The target was the phage gp6-like head-tail connector protein from Comamonadaceae.

Target sequence: MTIISIEEARHHLRVEPDYPAEQVLPYLEGAESLAQRYLNRRVFATQAELDVARQSMVASLQTAAEARDDALEAARQVADCVAREMLTKQAHAIYADAVAEQRRVARGMVIEPHVRNGILLILGHLDENRETVARGISVADLPMGAIYFLRPSRVDWGI

Starting nanobody (VHH), numbered sequentially along the chain: EVQLVESGGGLVQAGGSLRLSCAASGFTFPIIFTYWYRQAPGKEREWVAAIGSSGGTGYADSVKGRFTISRDNSKNTVYLQMNSLKPEDTAVYYCNVEALRDGDNIPDYWGQGTQVTVSS

Structure prediction before any mutation:
């Protein structure tokens, strides 16, 4: 489920209302993902969705911890010491990623007009630069117009 | 140790020009966005201009057409060329960068600022 409707995305790209969803959805999902990464927050379409995600944080972390422990146990059974070390590091890295995701949920926000505008500008940029999307895209490639809209809602890590 | 050092501020008559510099040193990870902000006495800090590592630029409406941001990668320095200066441009100007660190963090760093005073 996307934060911005596919109908709104089609409208922004100035394509027909029945334009194939598979030609839009990957770019819309990419734009939403990049915006959330830049914001360092998850964005939700509604307050109810944000509330559910926050209520689910403990269960999500428990599930991730169980998966880590299972992977660590499997790694202990591997005879080759190089392989064992790599699998152990992977188990910890995956768990760390899950924790980082839940931190972004905790700092989450309900979408606002300026964030919507930022996401749509990224969408237009990705649509014009389909070769870049095929190679992978990073926050460094975001257009300045999108940054202008997103930056007021960005949360830094600060100390 | 990372550092941002602004320079080029000073006193100038209305209609005049100044070029500010922001020199970055000590960064072992890429700077992806560089910004100029300014703060006049008693006012909130406001965005002025930005430049991305891909070369894209952006400007506040109040400075469009008068200010130009640019980068010299050989000197690891970003410039703000300020033309047709007005008394309302009087402020402390700050350099701000966002960098891409390990673990997909995007911390930001600030310089100490340089004073620009435009007399009428």
């Amino acid at each position: 489920m996307t934060i911005i409707s596919i109908e709104e995305a089609r409208h922004h790209l100035r394509v027909e209302p029945d334009y194939p969803a598979e030609q839009v959805l990957p770019y819309l999902e990419g734009a939403e993902s990049l915006a959330q990464r830049y914001l360092n927050r998850r964005v939700f379409a509604t307050q109810a969705e944000l509330d559910v995600a926050r209520q689910s944080m403990v269960a999500s972390l428990q599930t991730a911890a169980e998966a880590r422990d299972d992977a660590l146990e499997a790694a202990r059974q591997v005879a080759d010491c190089v392989a064992r070390e790599m699998l152990t590091k992977q188990a910890h890295a995956i768990y760390a990623d899950a924790v980082a995701e839940q931190r972004r949920v905790a700092r989450g926000m309900v979408i606002e007009p300026h964030v919507r505008n930022g996401i749509l500008l990224i969408l237009g940029h990705l649509d014009e630069n389909r070769e870049t999307v095929a190679r992978g895209i990073s926050v460094a490639d975001l257009p300045m117009g999108a940054i202008y809209f997103l930056r007021p809602s960005r949360v830094d890590w600060g100390i | 140790e990372v550092q941002l050092v602004e320079s080029g501020g000073g006193l100038v008559q209305a209609g005049g020009s100044l070029r500010l510099s922001c020199a970055a040193s000590g960064f072992t990870f890429p700077i992806i966005f560089t910004y100029w902000y300014r703060q006049a006495p008693g006012k909130e800090r406001e965005w002025v201009a930005a430049i991305g590592s891909s070369g894209g630029t952006g400007y506040a409406d109040s400075v469009k057409g008068r200010f130009t941001i640019s980068r010299d990668n050989s000197k690891n320095t970003v410039y703000l060329q300020m033309n047709s200066l007005k008394p309302e441009d009087t402020a402390v100007y700050y350099c701000n960068v966002e960098a891409l660190r390990d673990g997909d963090n995007i911390p930001d760093y600030w310089g100490q600022g340089t004073q620009v005073t435009v007399s009428s």

Every structure and outcome described here was computed, and none came from a binding experiment.

## Mutant 1: positions 105, 106 and 108

Three replacements were made in the binder's CDR3: N to Y at position 105, I to F at position 106 and D to E at position 108. N105 had rested against target W157, while I106 had contacted target Y38, V139 and R154, with a backbone hydrogen bond to R154. D108 had formed a salt bridge with target R151, close to target D156.

The mutant ranked lower than the starting design, which remained the running best. It could not be placed reliably on the target, so no contacts were available to explain the result.

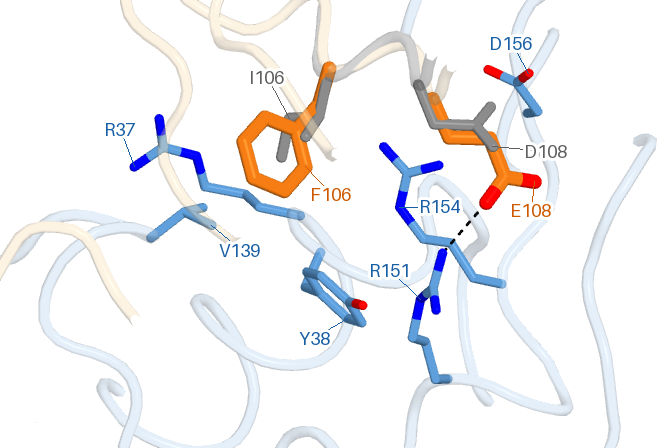
I to F at position 106 and D to E at position 108 near target Y38, V139, R151, R154 and D156, with old side chains gray, new ones orange and target residues blue. In every panel, a dashed line is a polar contact in that particular model; the discussion ignores those that don't recur across predictions.

## Mutant 2: positions 58, 104 and 105

This mutant combined G to H at position 58 in CDR2 with D to G at position 104 and N to A at position 105 in CDR3. G58 had only grazed target M144, D104 had formed a salt bridge with target R37, and N105 had lain against target W157.

It outperformed the starting design in silico and became the running best. H58 settled against target M144, G145 and Y148, A105 kept the W157 contact, and G104 gave up the salt bridge. Elsewhere, binder W47 gained contact with target I147, binder I106 reached target W157, and binder S53 hydrogen-bonded to the backbone of target A140. The histidine ring probably covered helix surface that glycine had left bare, although this mutant could not separate the three replacements.

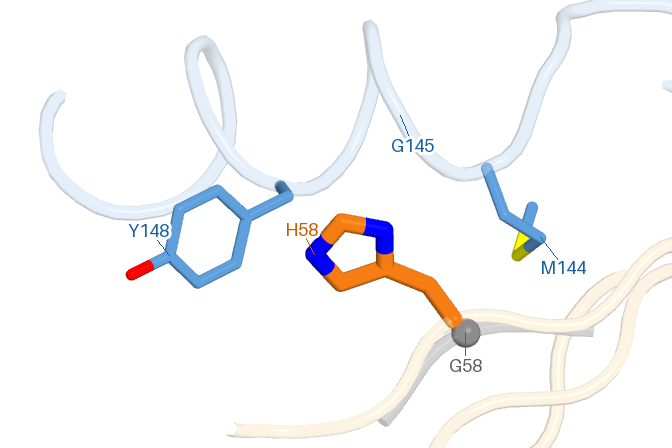
G to H at position 58, with target M144, G145 and Y148.

## Mutant 3: position 108

The only replacement was D to T at position 108 in CDR3. The aspartate had paired with target R151 while sitting near the like charge of target D156.

The change was predicted to improve binding and was carried forward into the running best. T108 lost the salt bridge but hydrogen-bonded to target R154 and D156, with a further backbone hydrogen bond to D156. A neutral hydroxyl likely suited this patch of mixed charge because it could donate and accept hydrogen bonds without repelling D156.

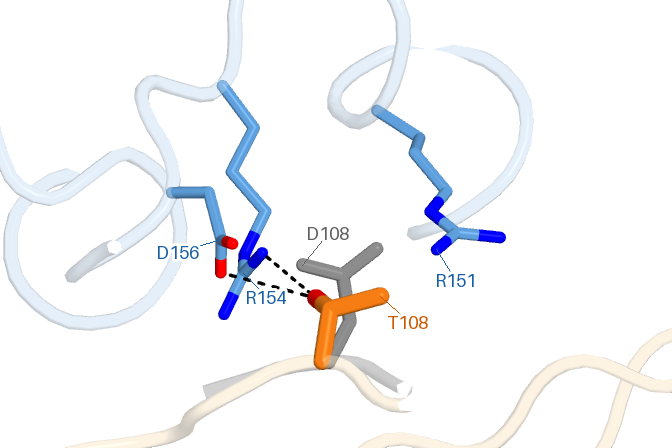
D to T at position 108, with target R151, R154 and D156.

## Mutant 4: position 56

In CDR2, G to A at position 56 added a methyl group to a residue that had only brushed target M144.

This mutant ranked far lower than the running best and was dropped. A56 still just brushed M144, but binder H58 lost its packing against target M144 and G145. Glycine may have permitted a loop shape that held the histidine in place.

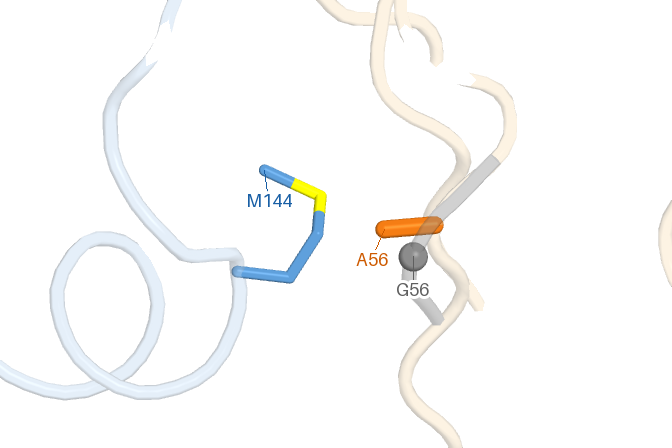
G to A at position 56, with target M144.

## Mutant 5: positions 35, 51 and 106

The replacements were Y to R at position 35, I to T at position 51 and I to M at position 106, one in each CDR. Y35 had hydrogen-bonded to target Y38 and leaned on target I147 and R151. I51 had grazed target M144, and the I106 side chain had contacted target Y38, V139 and W157.

Together they were predicted to impair binding severely, and none was kept. No dependable bound structure emerged. An arginine beside target R151 could have been repelled, but that replacement was not tested alone.

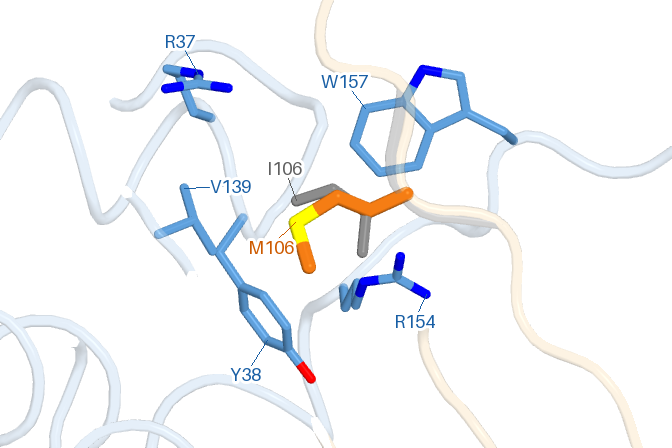
I to M at position 106, laid onto the earlier design's pose, with target Y38, V139, R154 and W157.

## Mutant 6: positions 32, 53 and 96

Here I to V at position 32 came with S to G at position 53 and N to Y at position 96. I32 in CDR1 had rested on target A140, S53 in CDR2 had hydrogen-bonded to that residue's backbone, and N96 in CDR3 had hydrogen-bonded to target R151.

The mutant underperformed the running best by a wide margin in silico and was set aside. Its position on the target was uncertain. Trimming both contacts with A140 and crowding R151 with a ring were each plausible causes.

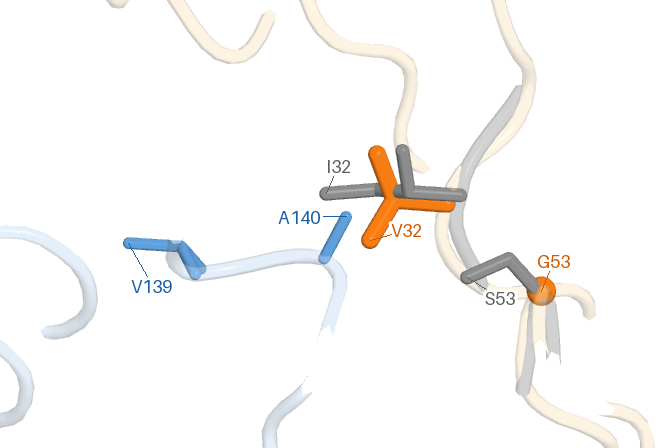
I to V at position 32 and S to G at position 53, laid onto the earlier design's pose, with target V139 and A140.

## Mutant 7: position 58

H to N at position 58 exchanged the ring that had lain across target M144, G145 and Y148 for a smaller amide.

The replacement was predicted to diminish binding greatly, so histidine stayed. N58 only skimmed those three residues, the binder shifted on the target, and binder F33 lost its contact with target A140. The ring had apparently helped to seat the binder along this helical surface.

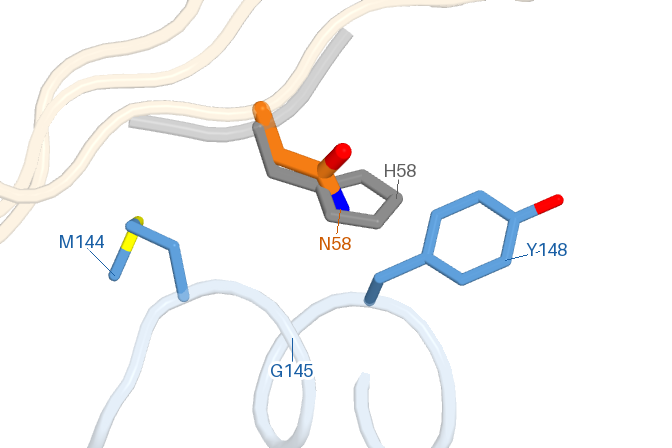
H to N at position 58, with target M144, G145 and Y148.

## Mutant 8: positions 58, 107 and 108

This mutant carried H to P at position 58, P to L at position 107 and T to D at position 108. H58 had covered target M144, G145 and Y148. P107 had lightly touched target R154 and D156, to which T108 had hydrogen-bonded.

It ranked far lower, leaving the running best unchanged. No reliable complex was obtained. Removing the histidine ring and returning a negative charge near target D156 may both have contributed, while the role of L107 remained unknown.

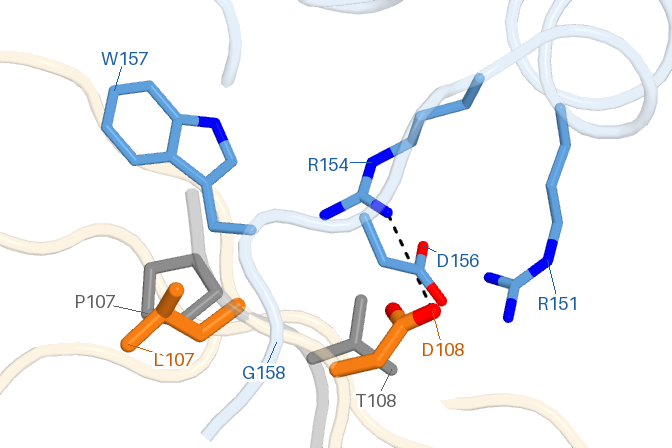
T to D at position 108 and P to L at position 107, with target R151, R154, D156 and W157.

## Mutant 9: position 53

S to D at position 53 altered the CDR2 residue that had hydrogen-bonded to the backbone of target A140.

In silico the mutant underperformed heavily, and serine was retained. The binder had no trustworthy placement, so the reason could only be inferred. Aspartate is larger and charged, and its side chain normally cannot donate a hydrogen bond to a backbone carbonyl as a hydroxyl can.

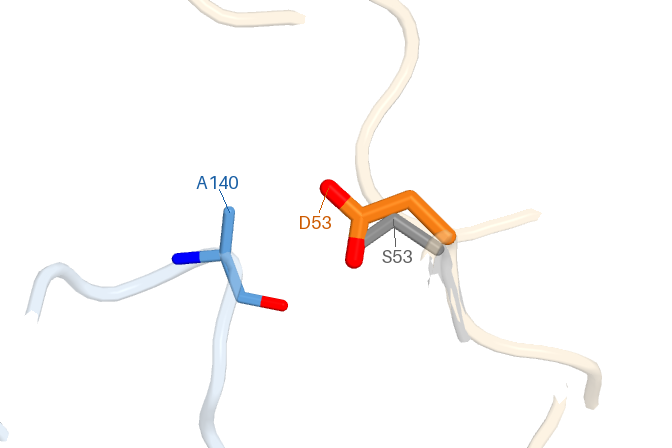
S to D at position 53, laid onto the earlier design's pose, with target A140.

## Mutant 10: position 58

With H to S at position 58, a short polar side chain took the place of the ring that had contacted target M144, G145 and Y148.

The mutant ranked lower than the running best and was not kept. S58 made only a glancing contact with M144, probably being too short to reach the rest. The contacts did not make clear why serine cost less than asparagine had.

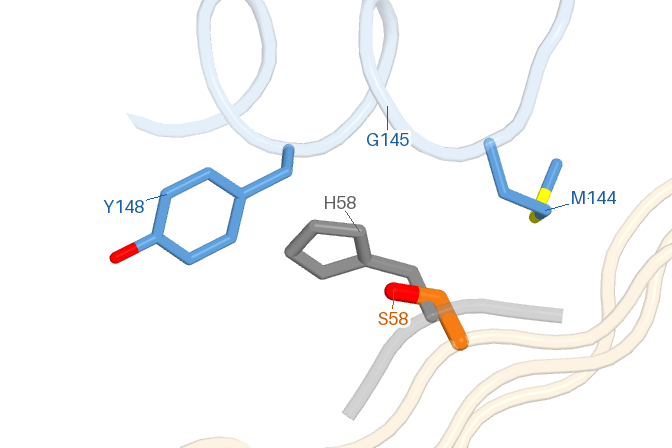
H to S at position 58, with target M144, G145 and Y148.

## Mutant 11: position 106

I to V at position 106 shortened a CDR3 side chain by one carbon. The isoleucine had nestled against target Y38, V139 and W157 and made a backbone hydrogen bond to target R154.

This was predicted to impair binding, and the running best stood. V106 preserved the hydrogen bond and lay against R154 and W157, but no longer packed against Y38 or V139. Isoleucine's extra length seemed necessary to span this hydrophobic patch.

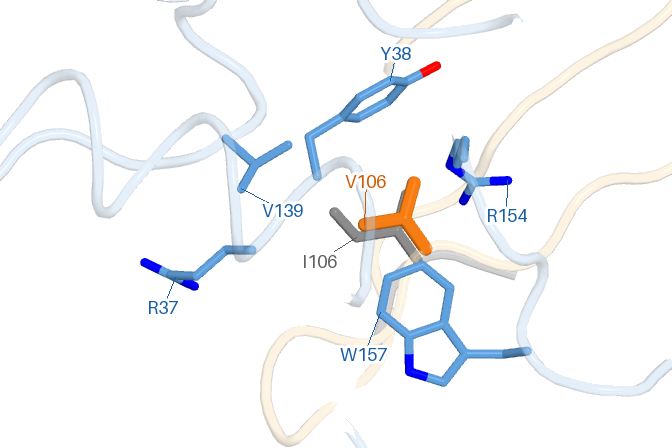
I to V at position 106, with target Y38, V139, R154 and W157.

## Mutant 12: position 104

G to Q at position 104 gave a side chain to a CDR3 residue that had made only faint contact with target W157.

The result ranked far lower, so glycine remained. No bound arrangement was modelled with confidence, leaving the contacts uninformative. The loop may have favored glycine's backbone freedom or its lack of bulk.

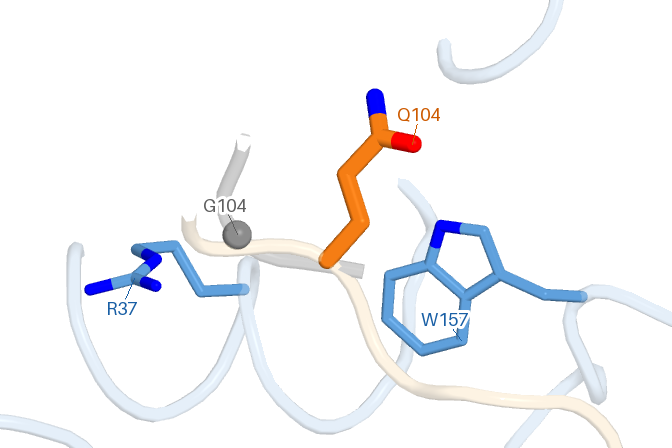
G to Q at position 104, laid onto the earlier design's pose, with target R37 and W157.

## Mutant 13: positions 56, 104 and 106

G to P at position 56 was combined with G to V at position 104 and I to F at position 106. The glycines had grazed target M144 and W157, respectively, and the I106 side chain had sat against target Y38, V139 and W157.

The combination was predicted to diminish binding sharply and was discarded. Its binding mode was unresolved. Proline and valine could have restricted the two loops, and phenylalanine may have fitted poorly, but their effects could not be told apart.

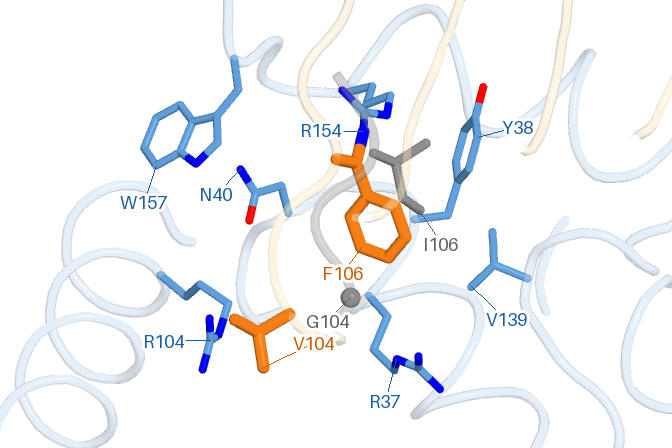
I to F at position 106 and G to V at position 104, with target R37, Y38, V139, R154 and W157.

## Mutant 14: positions 57, 100 and 104

The replacements were T to P at position 57 in CDR2, and L to Y at position 100 and G to R at position 104 in CDR3. T57 had just reached target M144, L100 had lacked any steady target contact, and G104 had brushed target W157.

Against the running best, the mutant greatly underperformed in silico and was not adopted. Without a reliable complex, contacts offered no explanation. The loss of G104 might have been enough, given mutant 12.

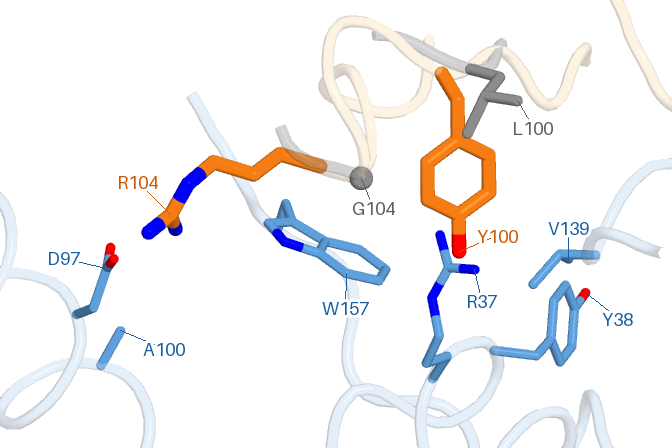
L to Y at position 100 and G to R at position 104, laid onto the earlier design's pose, with target R37, Y38, V139 and W157.

## Mutant 15: positions 32, 35 and 96

This mutant brought together I to V at position 32, Y to H at position 35 and N to D at position 96. I32 had contacted target A140, and N96 had hydrogen-bonded to target R151. Y35 had hydrogen-bonded to target Y38 and lain against target I147 and R151.

It ranked far lower, and the running best was kept. V32 still contacted A140, H35 packed against and hydrogen-bonded to R151, and D96 formed a salt bridge with R151. However, position 35 lost its links to target Y38 and I147, and binder F33 lost target A140. Those losses may have outweighed the new polar contacts.

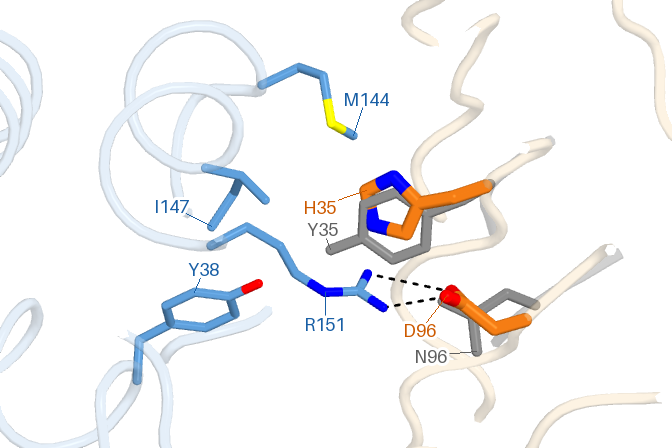
Y to H at position 35 and N to D at position 96, with target Y38, M144, I147 and R151.

## The overall best

Mutant 3 was the best design and ranked far higher than the start. It carried G to H at position 58, D to G at position 104, N to A at position 105 and D to T at position 108. Its interface was predicted with moderate confidence.

Final sequence: EVQLVESGGGLVQAGGSLRLSCAASGFTFPIIFTYWYRQAPGKEREWVAAIGSSGGTHYADSVKGRFTISRDNSKNTVYLQMNSLKPEDTAVYYCNVEALRDGGAIPTYWGQGTQVTVSS

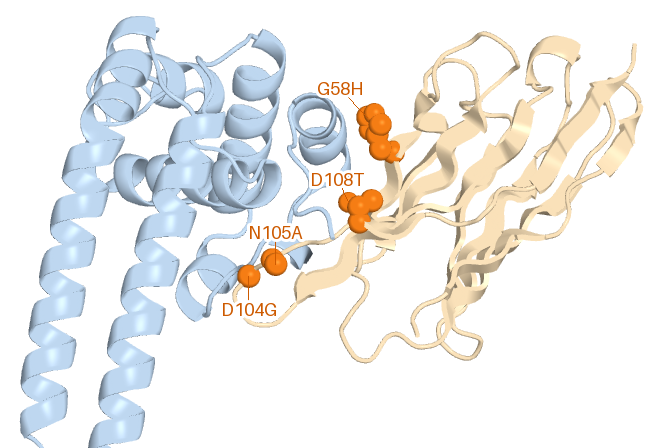
The whole final complex, with the target pale blue, the binder pale orange and the side chains that differ from the start as orange spheres.

## What the predictions favored

The predictions favored aromatic and hydrophobic cover for the target's helical surface at Y38, V139, A140, M144, I147 and Y148. Binder I32, F33, Y35 and W47 supplied much of it. Single replacements supported a histidine ring at position 58 and the reach of isoleucine at 106.

Target R151 was held by binder Y35, Y37, N96 and E98, with E98 also pairing with target R154, although none of these was tested alone. Small neutral hydroxyl side chains were preferred at binder position 53, beside the backbone of target A140, and at 108, beside target R154 and D156. Glycine was favored at binder positions 56 and 104 despite making little contact.

The predictions argued against adding side chains at those two glycines, shrinking positions 58 or 106, and placing a negative charge at 53 or 108.